The target is a DUF7662 domain-containing protein from Alphaproteobacteria.

Target sequence: MGKYDPLGGYLRRLKTDSVDLGFAEIERILGAMLPKSAQRPQWWANQIDPQGRHVQTRAWREAGYDAFPEAGAERVRFVRRQV

Starting minibinder sequence: EEEEEEEEEEEKKVNKKPVQAAYKKYAEYFNQRGNIKKKSKKEREKIIKKLREVAAVIEAYILKLIEKLPKDKIQIRRYKERLNDKRELIKELQ

The two are predicted to dock like this:
């Protein structure tokens, strides 16, 4: 059970195509504080790393969403990816 | 990436386990704003006690950050904001 799996579960349960979440809201979903690195927009990159780095990306990508951080605002927009 | 190594250095210098445990133990209580009106005074008081425990753990961690990593202003600000978030929720429950 991965640290970020609760975020993926939350996104899978959404009925909408997008949601805008602050870091505090994400942390409540996770039951854990986000790492320091989450302050950097690249932490939210949507590319799946073949070497398994950036494990957080799988949580939202496998739920069908892409993450779009708002730099400096501690907020992230998750948008459902069109197939 | 250097960000992941910075987190590992923080974990070596400042013990995150009490904060991690408090978040894991009490996460279900952080998302109460939508349900406050449905809760009895006794239930709200129980939640307040748990939020105060989390707040105390966060405050202790902030003091350790200031002691061991005083130049990490971003982390100190982050934890101060999370402390304030818990204190504001306590006010709403009162």
């Amino acid at each position: 059970m991965g640290k970020y799996d609760p975020l993926g579960g939350y996104l899978r349960r959404l009925k909408t195509d997008s949601v805008d979440l602050g870091f505090a809201e994400i942390e409540r979903i996770l039951g854990a504080m986000l790492p320091k690195s989450a302050q950097r927009p690249q932490w939210w990159a949507n590319q799946i790393d073949p070497q398994g780095r950036h494990v957080q990306t799988r949580a939202w990508r496998e739920a069908g969403y892409d993450a779009f951080p708002e730099a400096g605002a501690e907020r992230v927009r998750f948008v459902r990816r069109q197939v | 990436e250097e960000e992941e190594e910075e987190e590992e250095e923080e974990e070596k210098k400042v013990n995150k386990k009490p904060v991690q445990a408090a978040y894991k133990k009490y996460a279900e209580y952080f998302n109460q704003r939508g349900n406050i009106k449905k809760k009895s005074k006794k239930e709200r008081e129980k939640i307040i006690k748990k939020l105060r425990e989390v707040a105390a753990v966060i405050e202790a961690y902030i003091l350790k950050l200031i002691e061991k990593l005083p130049k990490d202003k971003i982390q100190i600000r982050r934890y101060k904001e999370r402390l304030n978030d818990k204190r504001e929720l306590i006010k709403e429950l009162q």

Every structure and outcome described here is a computational prediction, not a measurement.

The first round makes the binder swap F30Y, which ranks higher and becomes the incumbent, the design that subsequent swaps build on. Both rings sit on helix 2 and rest against target R28. With tyrosine there, binder Y26 also reaches that arginine, and binder Y23 trades its contact with target G31 for packing and a hydrogen bond with target E27. The benefit may come from this reseating of the helix.

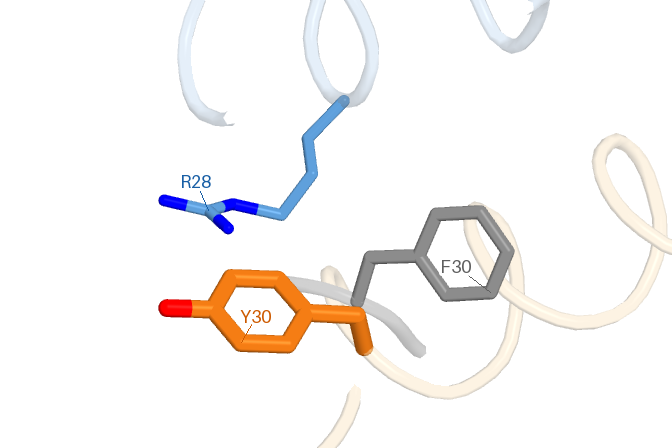
F30Y beside target R28, with the old side chain in gray, the new one in orange and the target's residues in blue. Here and below, any dashes link polar atoms that lie close in one sampled model; the text follows the consensus of the predictions, so the two can differ.

E2M/E81Y ranks far lower. In the incumbent, E2 on helix 1 lies against target V55, and E81 on helix 4 sits near the similarly charged target E74. Removing that repulsion might seem helpful, but the variant cannot be placed reliably on the target, and neither swap can be blamed alone.

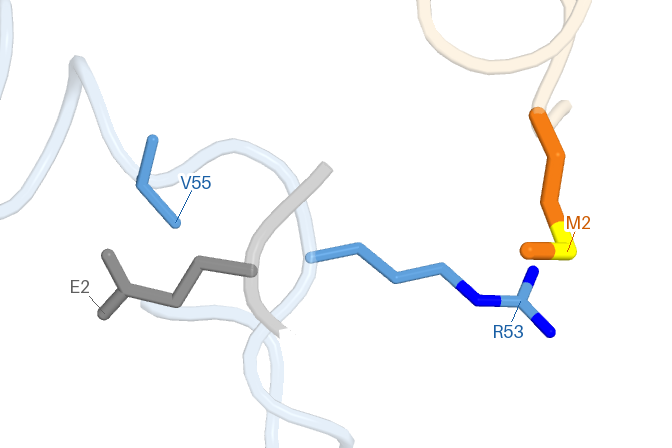
E2M near target R53 and V55, with the variant laid onto the earlier design's pose.

Next comes E10Q/Y79L, which also ranks far lower. Binder E10 only grazes target K36, while binder Y79 on helix 4 covers the hydrophobic target M33. Again no trustworthy pose emerges, so there are no new contacts to explain the loss.

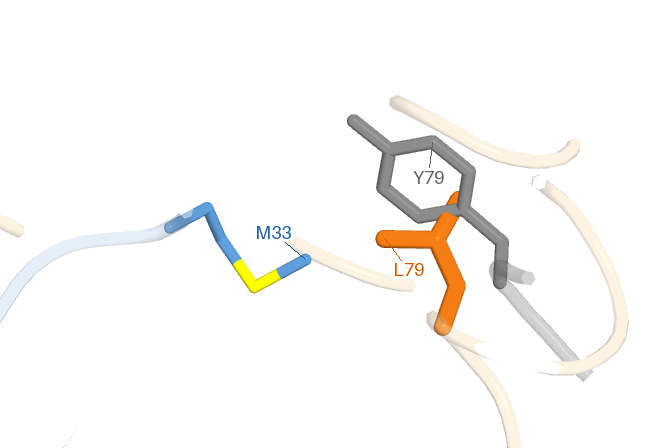
Y79L beside target M33.

With E1S/V54A the design ranks higher, and both swaps are kept. Neither original residue holds a steady target contact. The new serine at the binder's tip just brushes target H54, and the alanine on helix 3 stays off the interface. Elsewhere, binder E7 gains a hydrogen bond to the backbone of target S37, while binder Y23 loses its hydrogen bond to target E27 and regains target G31. The benefit looks indirect.

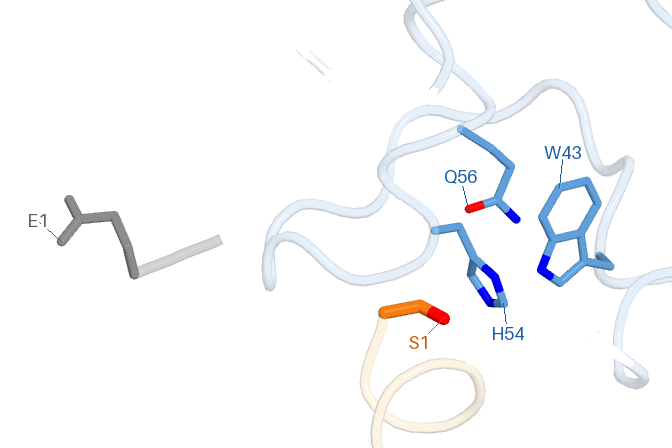
E1S near target W43, H54 and Q56, with the old binder laid onto the new pose.

E3R/I74L ranks about level, so the incumbent stays. Reversing the charge at binder position 3 removes a salt bridge to target R40, but binder E4 takes it over, which may compensate. Binder E7 exchanges its backbone hydrogen bonds for a salt bridge to target K36. On helix 4, leucine leans on target Q39 just as the similarly sized isoleucine does.

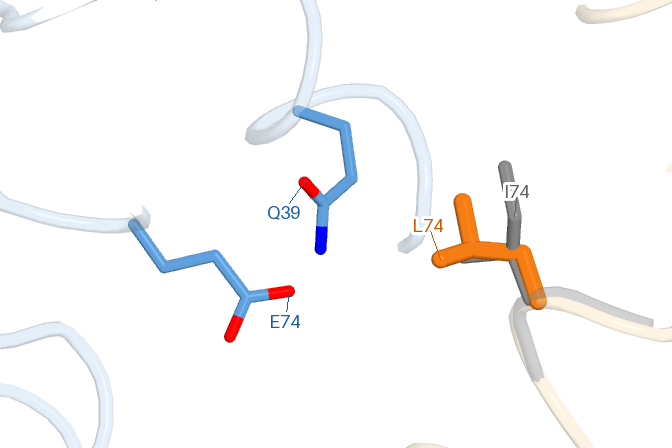
I74L with target Q39 and E74.

The sixth round, K13I/Y23M, ranks higher and supplies the new incumbent. Binder position 13 has no lasting target contact in either form. On helix 2, Y23 touches target E27, G31, A32 and M33; methionine keeps the last two, and binder K24 picks up the glycine. A flexible nonpolar chain plausibly suits that hydrophobic pair, although K13I may share the credit. The gain comes even though binder E7 loses its contacts with target K36 and S37.

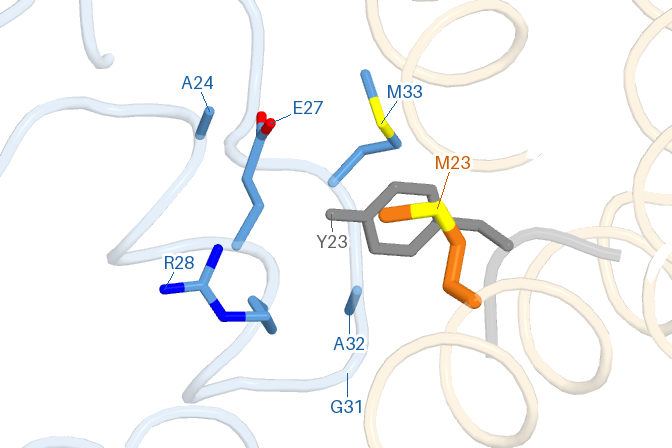
Y23M among target E27, R28, G31, A32 and M33.

V19A/I47V ranks lower. These positions, on binder helices 2 and 3, do not engage the target before or after. Binder E3 gains contact with target Y4, while binder K24 leaves target G31. Both swaps shrink hydrophobic side chains, which could loosen the binder's own packing.

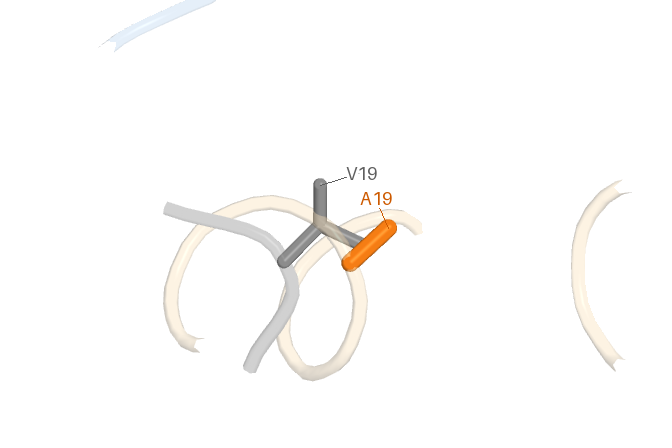
V19A, with no target residue close enough to draw.

L65M/Q94R likewise ranks below the incumbent. Neither site, on helix 3 or at the binder's end, holds the target, yet the pose shifts. Binder K24 and A27 lose target G31 and R28, respectively. Binder E7 gains a hydrogen bond to target S37, and binder R82 presses against target E27 but also approaches the positive target R28. That repulsion and the lost packing may outweigh the gains.

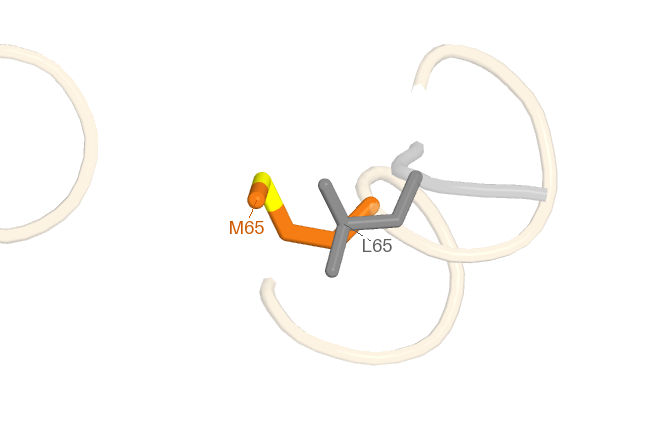
L65M, with the old binder laid onto the new pose and no target residue nearby.

The single swap R52E ranks far lower. Neither side chain at this helix 3 position has a steady partner on the target, but binder K24, A27 and I74 lose their respective contacts with target G31, R28 and Q39. The charge reversal may disturb how the binder holds helices 2 and 4.

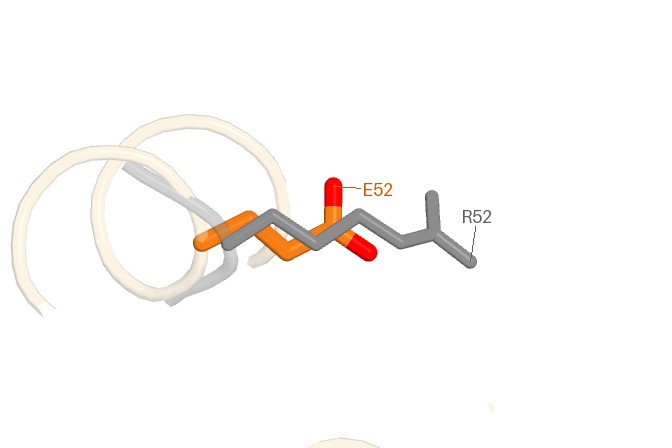
R52E, with no target residue within drawing range.

K42E, in the tenth round, ranks lower. This helix 3 position also stays off the interface, and the only contact lost is between binder K24 and target G31. The contacts do little to explain the result.

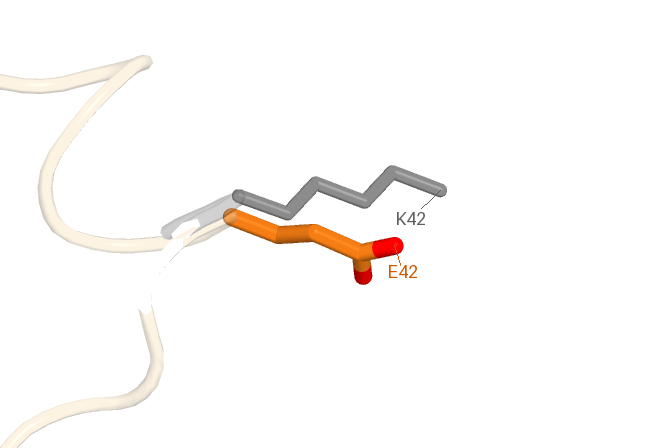
K42E, with the old binder laid onto the new pose and no target residue in view.

For Q32N/K50E, the rank is again lower. Neither position, on helix 2 or helix 3, meets the target steadily, but binder R78 loses its hydrogen bond to the backbone of target L34. Taken with the previous two rounds, this suggests that helix 3 tolerates positive-to-negative swaps poorly, though Q32N may contribute here.

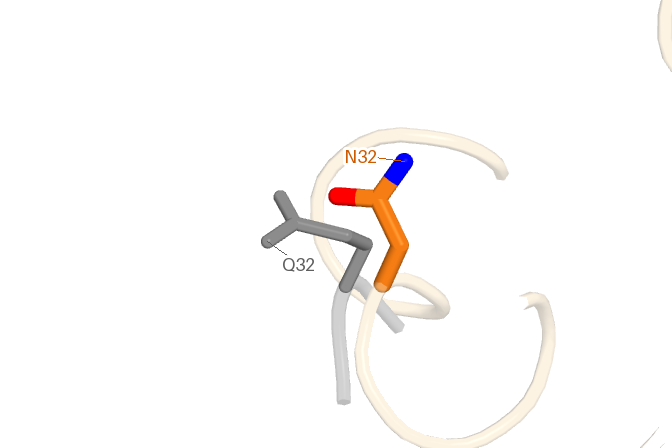
Q32N, with no target residue near enough to show.

E3I/Y30F/R77H ranks far lower. In the current incumbent, E3 forms a salt bridge with target K3, hydrogen bonds to target Y4 and W43, and touches target P35; isoleucine merely rests on target S37. Histidine at binder position 77 loses arginine's salt bridge to target E74. Phenylalanine still meets target R28 but undoes the first round's swap. All three changes could contribute.

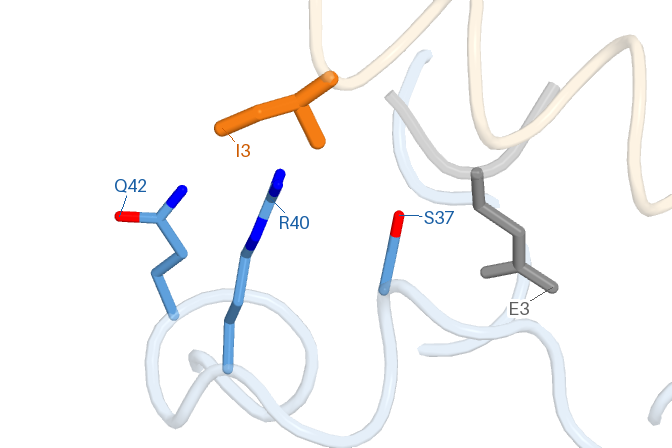
E3I near target S37, R40 and Q42, with the old binder laid onto the new pose.

E2L/R77F also ranks far below the incumbent. Binder E2 now pairs with target R40, and binder R77 with target E74, whereas neither nonpolar replacement finds a steady partner. Losing these salt bridges is a likely cause, though their effects cannot be separated.

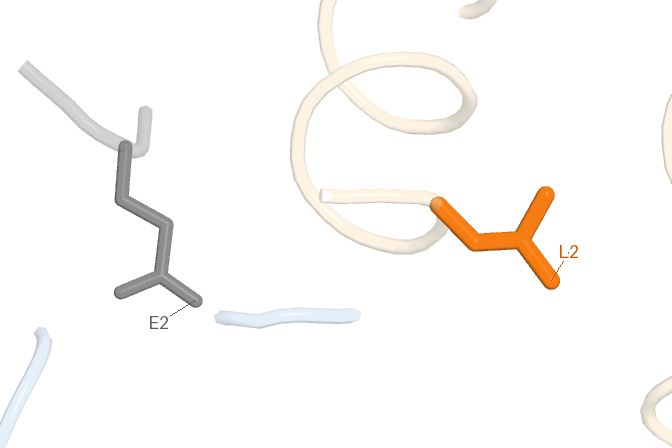
E2L, with the old binder laid onto the new pose and no target residue close by.

E45L/Y61F/K86I ranks higher, and all three swaps carry forward. None of these positions on helices 3 and 4 engages the target in either form. Binder M23 gains packing against target E27, and binder N31 a hydrogen bond to the backbone of target R28. Meanwhile binder K24 leaves target G31, and binder R78 loses its bond to target L34. The more hydrophobic side chains may help the binder's helices settle together.

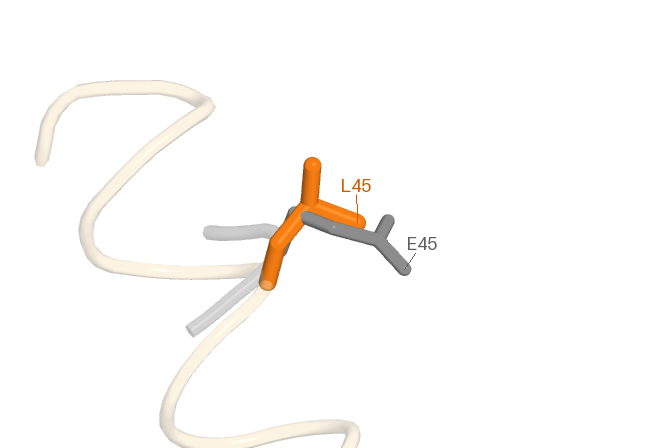
E45L, with no target residue close enough to draw.

M23I/I74H leaves the rank about unchanged and is not kept. Isoleucine at binder position 23 gives up target E27 but retains target A32 and M33, consistent with nonpolar packing being what matters there. Histidine at binder position 74 lets go of target Q39, so that contact seems dispensable.

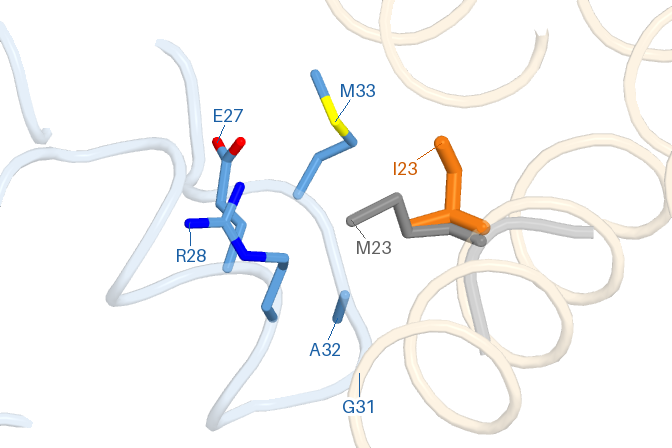
M23I among target E27, R28, G31, A32 and M33.

The next round, E10L/D72V/E81L, ranks far lower. Binder D72, in the loop before helix 4, loses its salt bridge to target K36, and binder E10 its glancing contact with that lysine. Binder E81's proximity to target E74 disappears, and binder R78 gains backbone hydrogen bonds to target L34 and P35, without rescuing the design. The lost bridge is a plausible cause, but E10 and E81 were each also replaced in earlier rounds that ranked far lower.

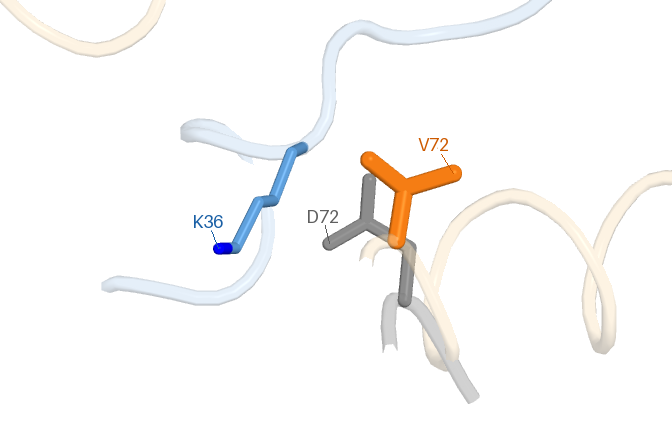
D72V beside target K36.

S1N/E3L ranks about even with the incumbent, which stays. Binder position 1 loses a faint touch on target R53, and position 3 loses its hydrogen bond to target Y4 and its contact with target P35. Binder Q20 may compensate by settling against target A32 and M33 and hydrogen bonding to the latter's backbone.

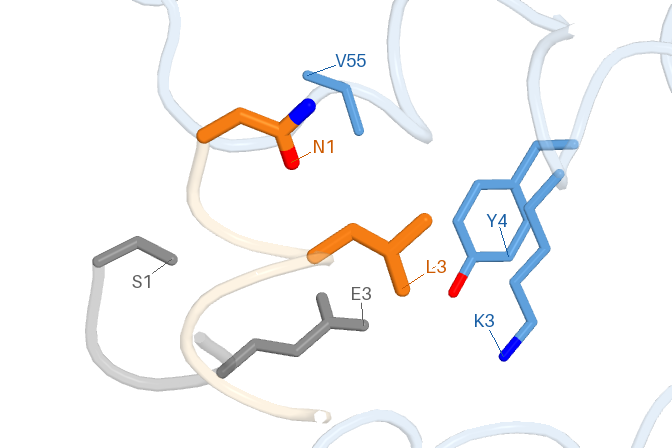
S1N/E3L near target K3, Y4 and V55, with the old binder laid onto the new pose.

R78Y/Y79L ranks about the same and is not adopted. Binder R78 lies against target F23 and M33 and forms salt bridges with target E27 and E74. Tyrosine keeps those partners, replacing the bridges with packing and a hydrogen bond to target E27. Binder L79 still touches target M33, so leucine is tolerated here, unlike in its pairing with E10Q. Binder Q20 gains contacts with target M33, perhaps offsetting binder R82's loss of target E27 and M33.

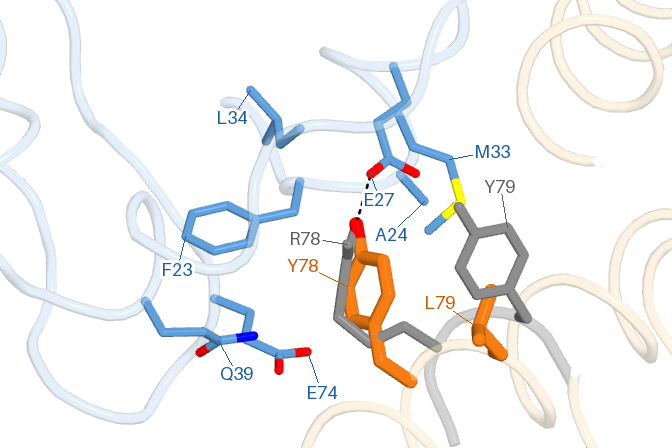
R78Y/Y79L among target F23, E27, M33, L34, Q39 and E74.

The best design overall is the incumbent from round fourteen, which carries E1S/K13I/Y23M/F30Y/E45L/V54A/Y61F/K86I. It ranks far higher than the start, and its interface is predicted with confidence.

Final sequence: SEEEEEEEEEEKIVNKKPVQAAMKKYAEYYNQRGNIKKKSKKERLKIIKKLREAAAVIEAFILKLIEKLPKDKIQIRRYKERLNDIRELIKELQ

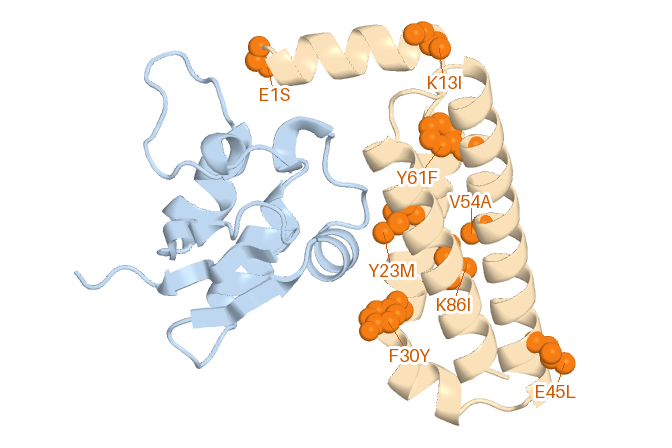
The final complex, with the target in pale blue, the binder in pale orange and side chains that differ from the start as orange spheres.

The predictions favor a binder whose helices 2 and 4 cover target M33 and meet the surrounding charges. On helix 2, this means a nonpolar chain such as methionine or isoleucine at position 23, with Y26, A27 and Y30 against target R28 and N31 bonding to its backbone. Tyrosine at position 30 is the only improvement isolated by a single swap. On helix 4, positions 78, 79 and 82 supply bulk against target M33, while arginines at 77, 78 and 82 pair with the acidic patch of target E27 and E74. Tyrosine at 78 with leucine at 79 serves about as well.

At the edges, the predictions favor acidic binder residues at positions 2 and 72, facing target R40 and K36, while binder positions 3 and 74 appear more forgiving. They argue against replacing binder E2, E10, D72, R77 or E81, although that evidence comes only from combined swaps. Away from the interface, they disfavor shrinking binder V19 and I47 together and turning helix 3's positive residues into glutamate, above all R52.